# Nanobody substitutions against an EfeO-type cupredoxin-like protein

The starting design is a 121-residue nanobody with no reliably predicted position on its target, an EfeO-type cupredoxin-like domain-containing protein from Actinomycetes. All structures and binding effects here come from computation, not measurement.

Target sequence: MTLRMSQPMAAALLAAGALAALTGCAEKSQSGDSKSGAIAVEATDDACKLSRTSAKAGPIAFKVSNQGSKITEFYLYGPDRKVVSEVEGIGPGTSRTMSVKVSEPGAYATACKPGMVGDGIRGKFTVTAKQHG

Starting nanobody: QVQLVESGGGLVQPGGSLRLSCAASGFTISSYSMTWVRQAPGKGPEWIATIHKDGDTHYADSTKGRFTISRDNAKNTLYLQMTSLKPEDTALYYCARRMRGSLSEESGMYRGPGTQVTVSS

Structure prediction before any mutation:
Amino acid sequence: MTLRMSQPMAAALLAAGALAALTGCAEKSQSGDSKSGAIAVEATDDACKLSRTSAKAGPIAFKVSNQGSKITEFYLYGPDRKVVSEVEGIGPGTSRTMSVKVSEPGAYATACKPGMVGDGIRGKFTVTAKQHG
Amino acid sequence: QVQLVESGGGLVQPGGSLRLSCAASGFTISSYSMTWVRQAPGKGPEWIATIHKDGDTHYADSTKGRFTISRDNAKNTLYLQMTSLKPEDTALYYCARRMRGSLSEESGMYRGPGTQVTVSS
Repeated sequence: MTLRMSQPMAAALLAAGALAALTGCAEKSQSGDSKSGAIAVEATDDACKLSRTSAKAGPIAFKVSNQGSKITEFYLYGPDRKVVSEVEGIGPGTSRTMSVKVSEPGAYATACKPGMVGDGIRGKFTVTAKQHG
Repeated sequence: QVQLVESGGGLVQPGGSLRLSCAASGFTISSYSMTWVRQAPGKGPEWIATIHKDGDTHYADSTKGRFTISRDNAKNTLYLQMTSLKPEDTALYYCARRMRGSLSEESGMYRGPGTQVTVSS
């Protein structure tokens, strides 16, 4: 009897799906993709962890992922202590990107505010002058 | 002054539907992210849904596919359309908007007194 059962190789498993995720590259594979300089913010009910705490002046993006059990929000405050930008209403298990253009170098601050009340979990954030090329 | 007043709660059988309203005054609802929260007896507050300033929406897993947040900017009113209600949806439901402040000021939320939803046969 013939055994010419063509079995498509599992090669299809290796293929495009993973590559498309990588080539959709900028954004498609995961919302949590932070290449291109986006700063990951891992927010919990008691922590506010940034992947880095400095950036050059210009466009800055924060990808805020709420890994806690409380609704949260994320703030960037300027050297004058006023709100520069914020995202709020971030429910548990969801994420939101805060995009902001920051022109002035200086000492900034960040905060995650679990429960959307109180002083939040604050951190220093340094904005440095643009690099001239 | 900022005010939020919820309505539309009541007693409903499992599988039923309700539409909650949140009338806002003293601010424009489209200028803020608006949130529905519920609190069942003996439990902490549970986030339900957010509609962001740009109109984007997010839902808790427990209510995704059954609840829809929306707003009517002309009426300055937030809504929660609830369908396929279950006994575990029994709670006090309220809408919320954050208090905006500088780094030197504590944050808080403006919220209403809530509207009771009871799902029981």

Numbering is sequential along each chain, not by an antibody scheme. Each trial alters the baseline, the best nanobody so far, and is compared with it.

## Met109 to Ala

What does shortening Met109 to Ala in CDR3 do? It is computed to be about neutral, so methionine stays. Neither version has a dependable pose from which to read contacts.

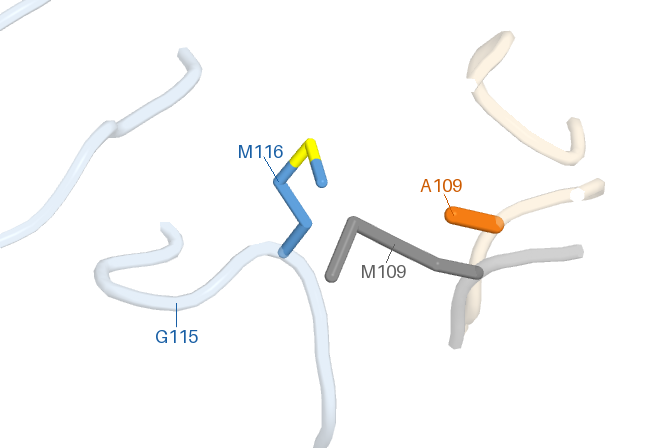
Met109 to Ala beside target Gly115 and Met116, with the old side chain gray, the new one orange and target residues blue. These views use one predicted model apiece and draw its polar contacts as dashes; the text goes by what most predictions agree on, which may be fewer bonds.

## Asp54 to Ser

How does Asp54 to Ser in CDR2 fare? This substitution is computed to be unfavorable. It removes a negative charge, but with both placements uncertain, no particular contact can be blamed.

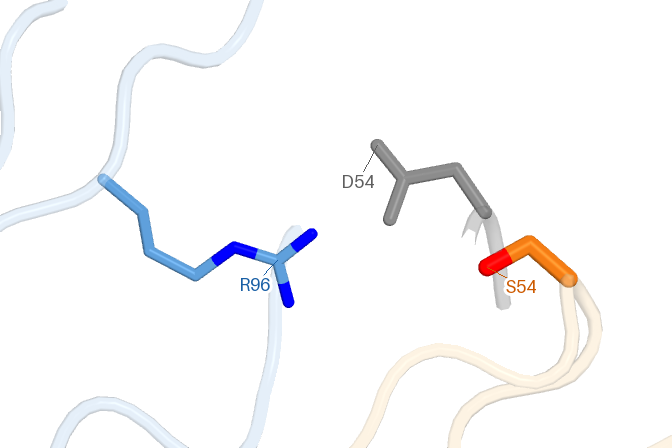
Asp54 to Ser, with target Arg96.

## His52 to Lys

What about His52 to Lys, also in CDR2? Adding this positive charge is computed to be unfavorable. The pose remains unresolved, leaving the reason open.

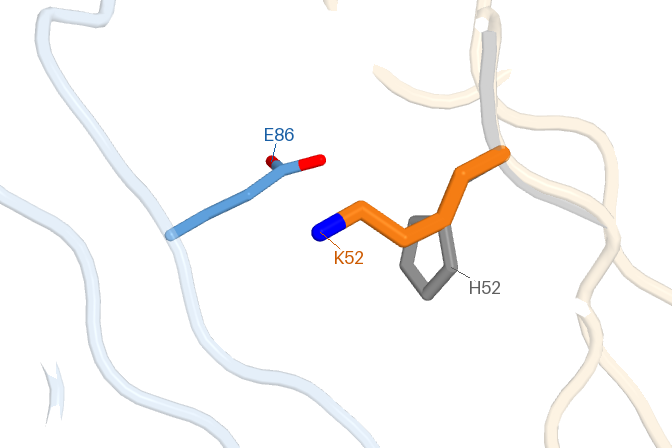
His52 to Lys, with target Glu86 and the old binder laid onto the new pose.

## Ser33 to Ala

Does Ser33 to Ala in CDR1 matter? It is computed to be favorable and joins the baseline. The nanobody now has a credible pose, in which Ala33 rests against target Glu88 and hydrogen-bonds to it through its own backbone. That bond needs no hydroxyl, and a plain methyl group may fit the spot better.

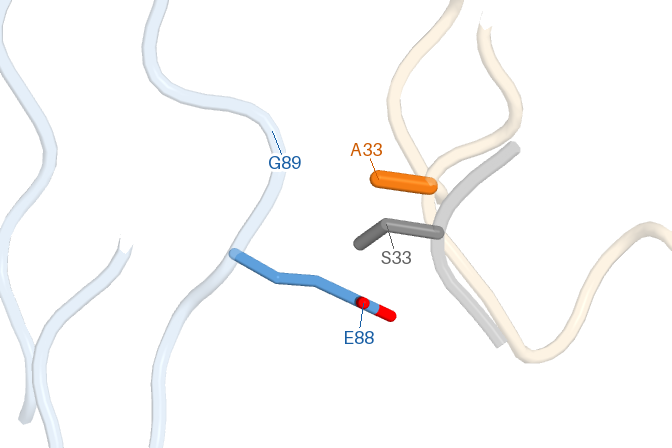
Ser33 to Ala, with target Glu88 and Gly89.

## His58 to Leu

What follows from His58 to Leu in CDR2? The result is computed to be unfavorable. Histidine lies against target Thr94, whereas leucine leaves the whole placement uncertain. This position may prefer a polar side chain.

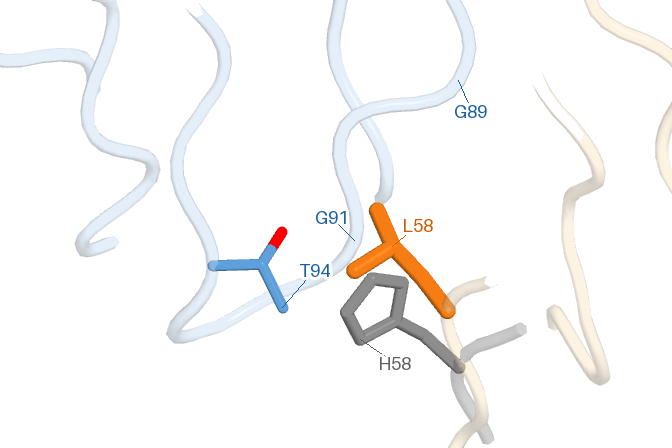
His58 to Leu, with target Gly89, Gly91 and Thr94.

## Ser104 to Asp

How does Ser104 to Asp in CDR3 compare? It is computed to be roughly neutral, and serine stays. Serine only grazes target Arg81, while aspartate presses against it and forms a salt bridge. Binder Arg98 also gains a hydrogen bond and packing with target Tyr75, and binder Ser107 meets target Gly118. These added contacts bring no clear benefit.

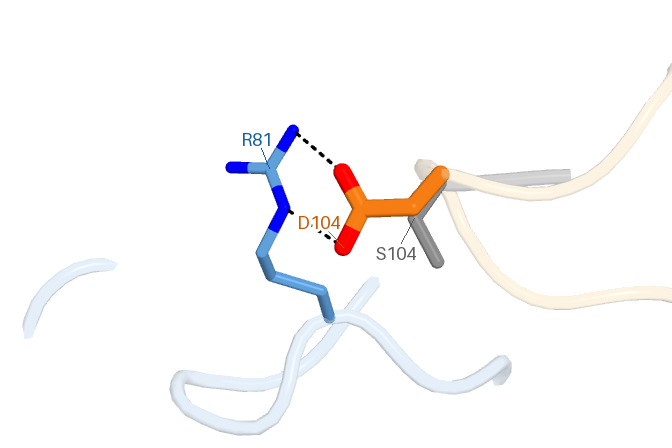
Ser104 to Asp, with target Arg81.

## Glu106 to Asp

Does shortening Glu106 to Asp in CDR3 change anything? The computed effect is negligible, so the baseline stands. Contact with target Gly118 disappears, as does binder Ser107's packing against target Lys113. Either acid leaves a negative charge near target Asp119.

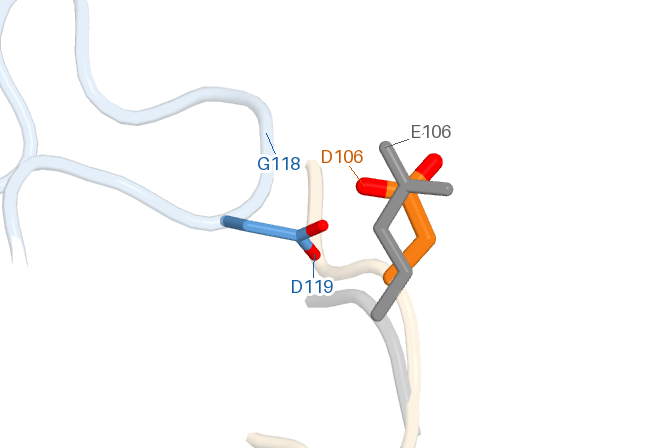
Glu106 to Asp, with target Gly118 and Asp119.

## His52 to Glu

What happens with His52 to Glu? It is computed to be strongly unfavorable. Histidine sits against target Gly89 and Arg96, and with glutamate no reliable pose remains. An acid might seem a natural partner for arginine, but the ring's packing probably matters more.

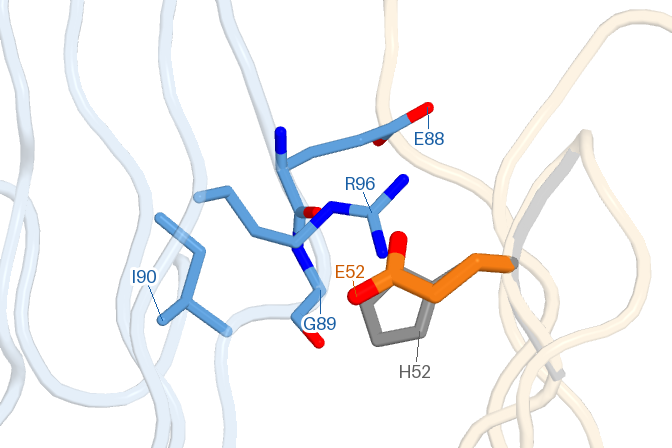
His52 to Glu laid onto the earlier pose, with target Glu88, Gly89, Ile90 and Arg96.

## Asp54 to Trp

And Asp54 to Trp? This is computed to be unfavorable by a wide margin. Aspartate forms a salt bridge with target Arg96, while the tryptophan variant cannot be placed with confidence. Since small, neutral serine also fares worse, the lost charge is a likely cause, perhaps compounded by bulk.

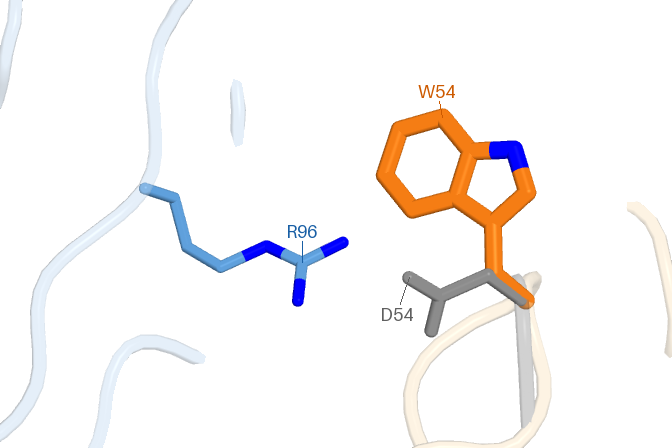
Asp54 to Trp laid onto the earlier pose, with target Arg96.

## Arg98 to Phe

What does Arg98 to Phe do in CDR3? It is computed to be favorable and is carried forward. Arginine forms a salt bridge with target Glu73 and touches Glu88. Phenylalanine gives up the bridge but spreads across target Ile71, Glu73, Glu88, Gly89 and Met116, suggesting that broad packing suits this patch. Meanwhile, binder Arg100 gains a salt bridge to target Glu88, and binder Ala33 loses its hydrogen bond there.

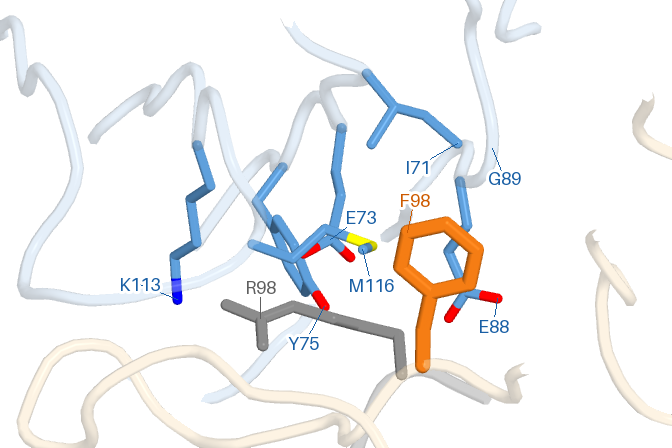
Arg98 to Phe, with target residues including Ile71, Glu73, Glu88, Gly89 and Met116.

## Ser104 to Asp with Phe98

How does Ser104 to Asp fare on this baseline? Here it is computed to be favorable, and it is kept. Serine's hydrogen bond to target Arg81 gives way to packing and a salt bridge. The same bridge brought no clear gain earlier, so its value seems to depend on the rest of the loop.

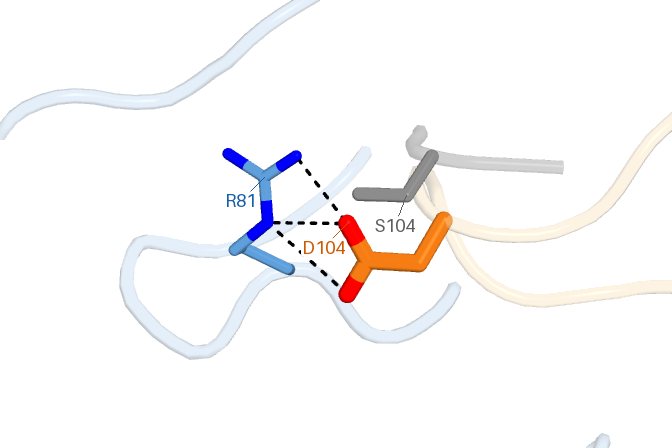
Ser104 to Asp, with target Arg81 and the old binder laid onto the new pose.

## Arg100 to Met

What comes of Arg100 to Met in CDR3? The exchange is computed to be unfavorable. Arginine pairs with both Glu86 and Glu88 of the target, whereas methionine lies against Tyr75, Val83 and Glu86. Binder Ala33 recovers its hydrogen bond to target Glu88 and binder Ser107 packs against target Lys113, but these apparently cannot replace the salt bridges.

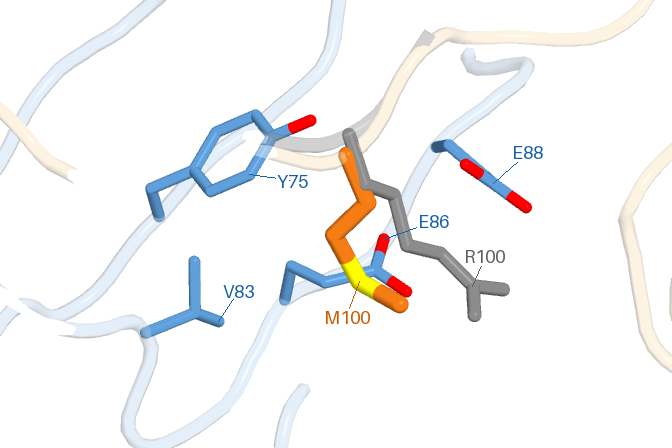
Arg100 to Met, with target Tyr75, Val83, Glu86 and Glu88.

## Met109 to Ala with Ala33, Phe98 and Asp104

What does Met109 to Ala do in this setting? It is now computed to be favorable and enters the baseline. Both side chains touch target Met116, but the pose shifts. Binder Ser107 settles against target Lys113, while binder Gly108 loses a backbone hydrogen bond with target Met116. The smaller residue may let the loop seat better.

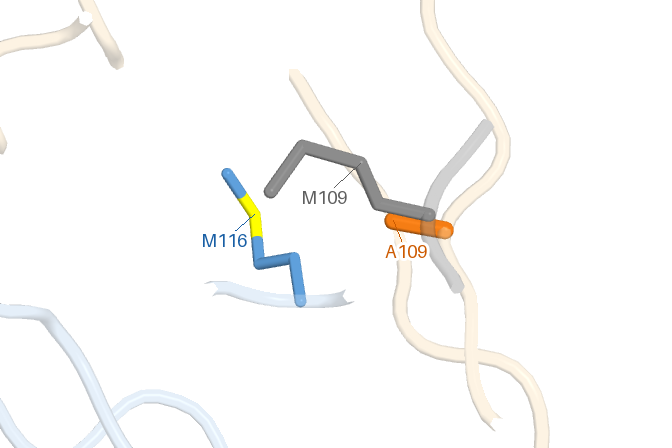
Met109 to Ala, with target Met116.

## Leu103 to Asp

How does CDR3 respond to Leu103 to Asp? The substitution is computed to be unfavorable. Leucine nestles among target Tyr77, Arg81 and Arg122, with backbone hydrogen bonds to both arginines. Aspartate keeps those bonds and adds a salt bridge to Arg81, and binder Ala33 regains its bond to target Glu88. Packing against Arg122 is lost, however, and nonpolar bulk seems worth more here than charge.

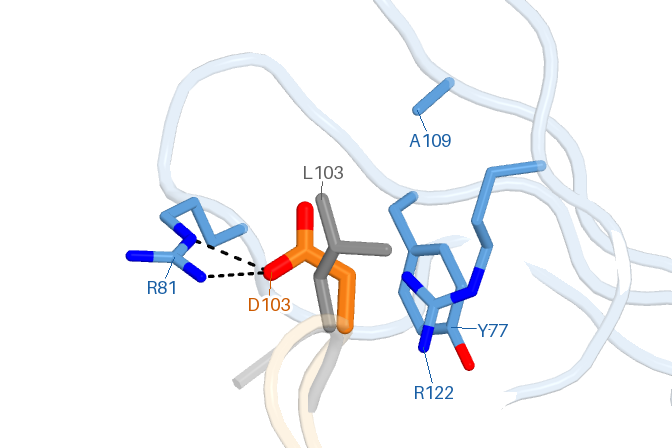
Leu103 to Asp, with target Tyr77, Arg81, Ala109 and Arg122.

## Glu106 to Tyr

Does Glu106 to Tyr make a difference? It is computed to be essentially neutral, so glutamate remains. Glutamate only brushes target Gly118 and Asp119, and tyrosine is similarly loose against Val117 and Gly118, consistent with a peripheral position.

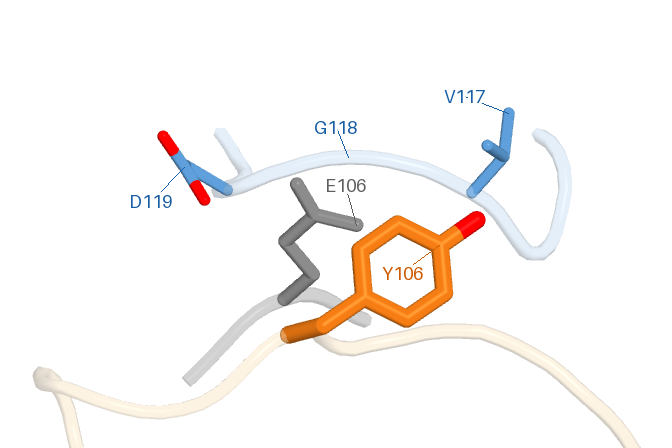
Glu106 to Tyr, with target Val117, Gly118 and Asp119.

## His52 to Tyr and His58 to Asp

What if His52 to Tyr and His58 to Asp come together? The pair is computed to be favorable, and both are kept. Tyr52 preserves a ring against target Arg96 and adds a hydrogen bond to the backbone of target Gly89. Asp58 touches target Thr94, as histidine does. The new bond may help, but neither substitution is tested alone, so the credit cannot be divided.

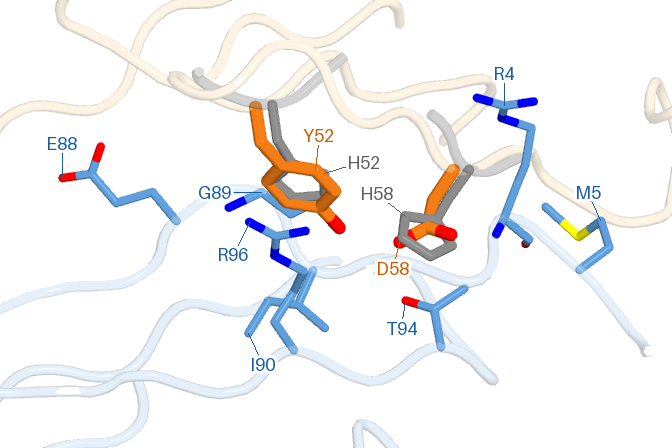
His52 to Tyr and His58 to Asp, with target residues including Gly89, Thr94 and Arg96.

## Phe98 to Leu

What is the effect of Phe98 to Leu? It is computed to be strongly unfavorable. Leucine still meets target Glu73, Glu88 and Met116 but no longer reaches Ile71 or Gly89. Binder Gly108 recovers its backbone bond with target Met116, which apparently cannot make up for the ring's coverage.

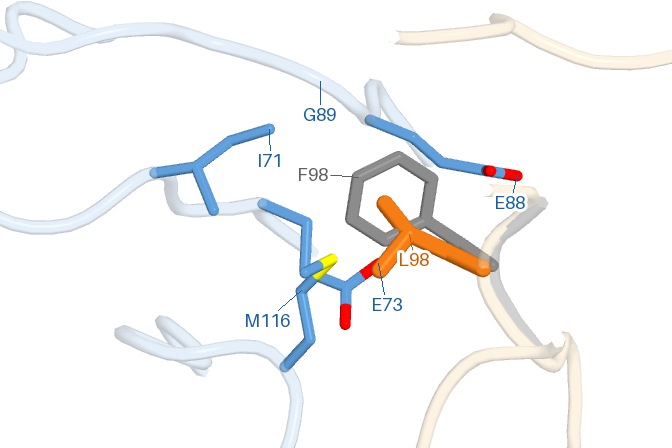
Phe98 to Leu, with target Ile71, Glu73, Glu88, Gly89 and Met116.

## Which design ranks highest?

The best design carries Ala33, Tyr52, Asp58, Phe98, Asp104 and Ala109. It is computed to be far more favorable than the start, and its interface is predicted with confidence.

Final nanobody: QVQLVESGGGLVQPGGSLRLSCAASGFTISSYAMTWVRQAPGKGPEWIATIYKDGDTDYADSTKGRFTISRDNAKNTLYLQMTSLKPEDTALYYCARFMRGSLDEESGAYRGPGTQVTVSS

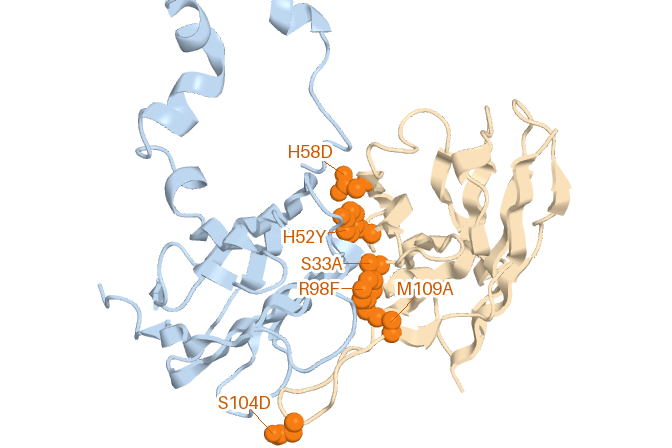
The final complex, with the target pale blue, the binder pale orange and side chains that differ from the start as orange spheres.

## What does this target want from a binder?

In CDR3, the predictions favor an aromatic ring at 98 covering the target patch around Ile71, Gly89 and Met116, and a nonpolar side chain at 103 against target Tyr77, Arg81 and Arg122. They also favor a positive charge at 100 facing target Glu86 and Glu88. With the earlier substitutions in place, an acid at 104 for target Arg81 and a small residue at 109 are preferred.

Elsewhere, they favor alanine at 33, and a ring at 52 with an acid at 54, both engaging target Arg96. Aspartate at 58 is supported only alongside Tyr52. The final model also pairs binder Lys53 with target Glu86 and binder Asp56 with target Arg96, and lays framework Trp47 over target Ile71, Gly91, Pro92 and Thr94, though no trial tests these.

The predictions argue against lysine or glutamate at 52, leucine at 58 or 98, removing the charge at 54 or 100, and trading the packing at 103 for a salt bridge. Neither substitution at 106 makes much difference.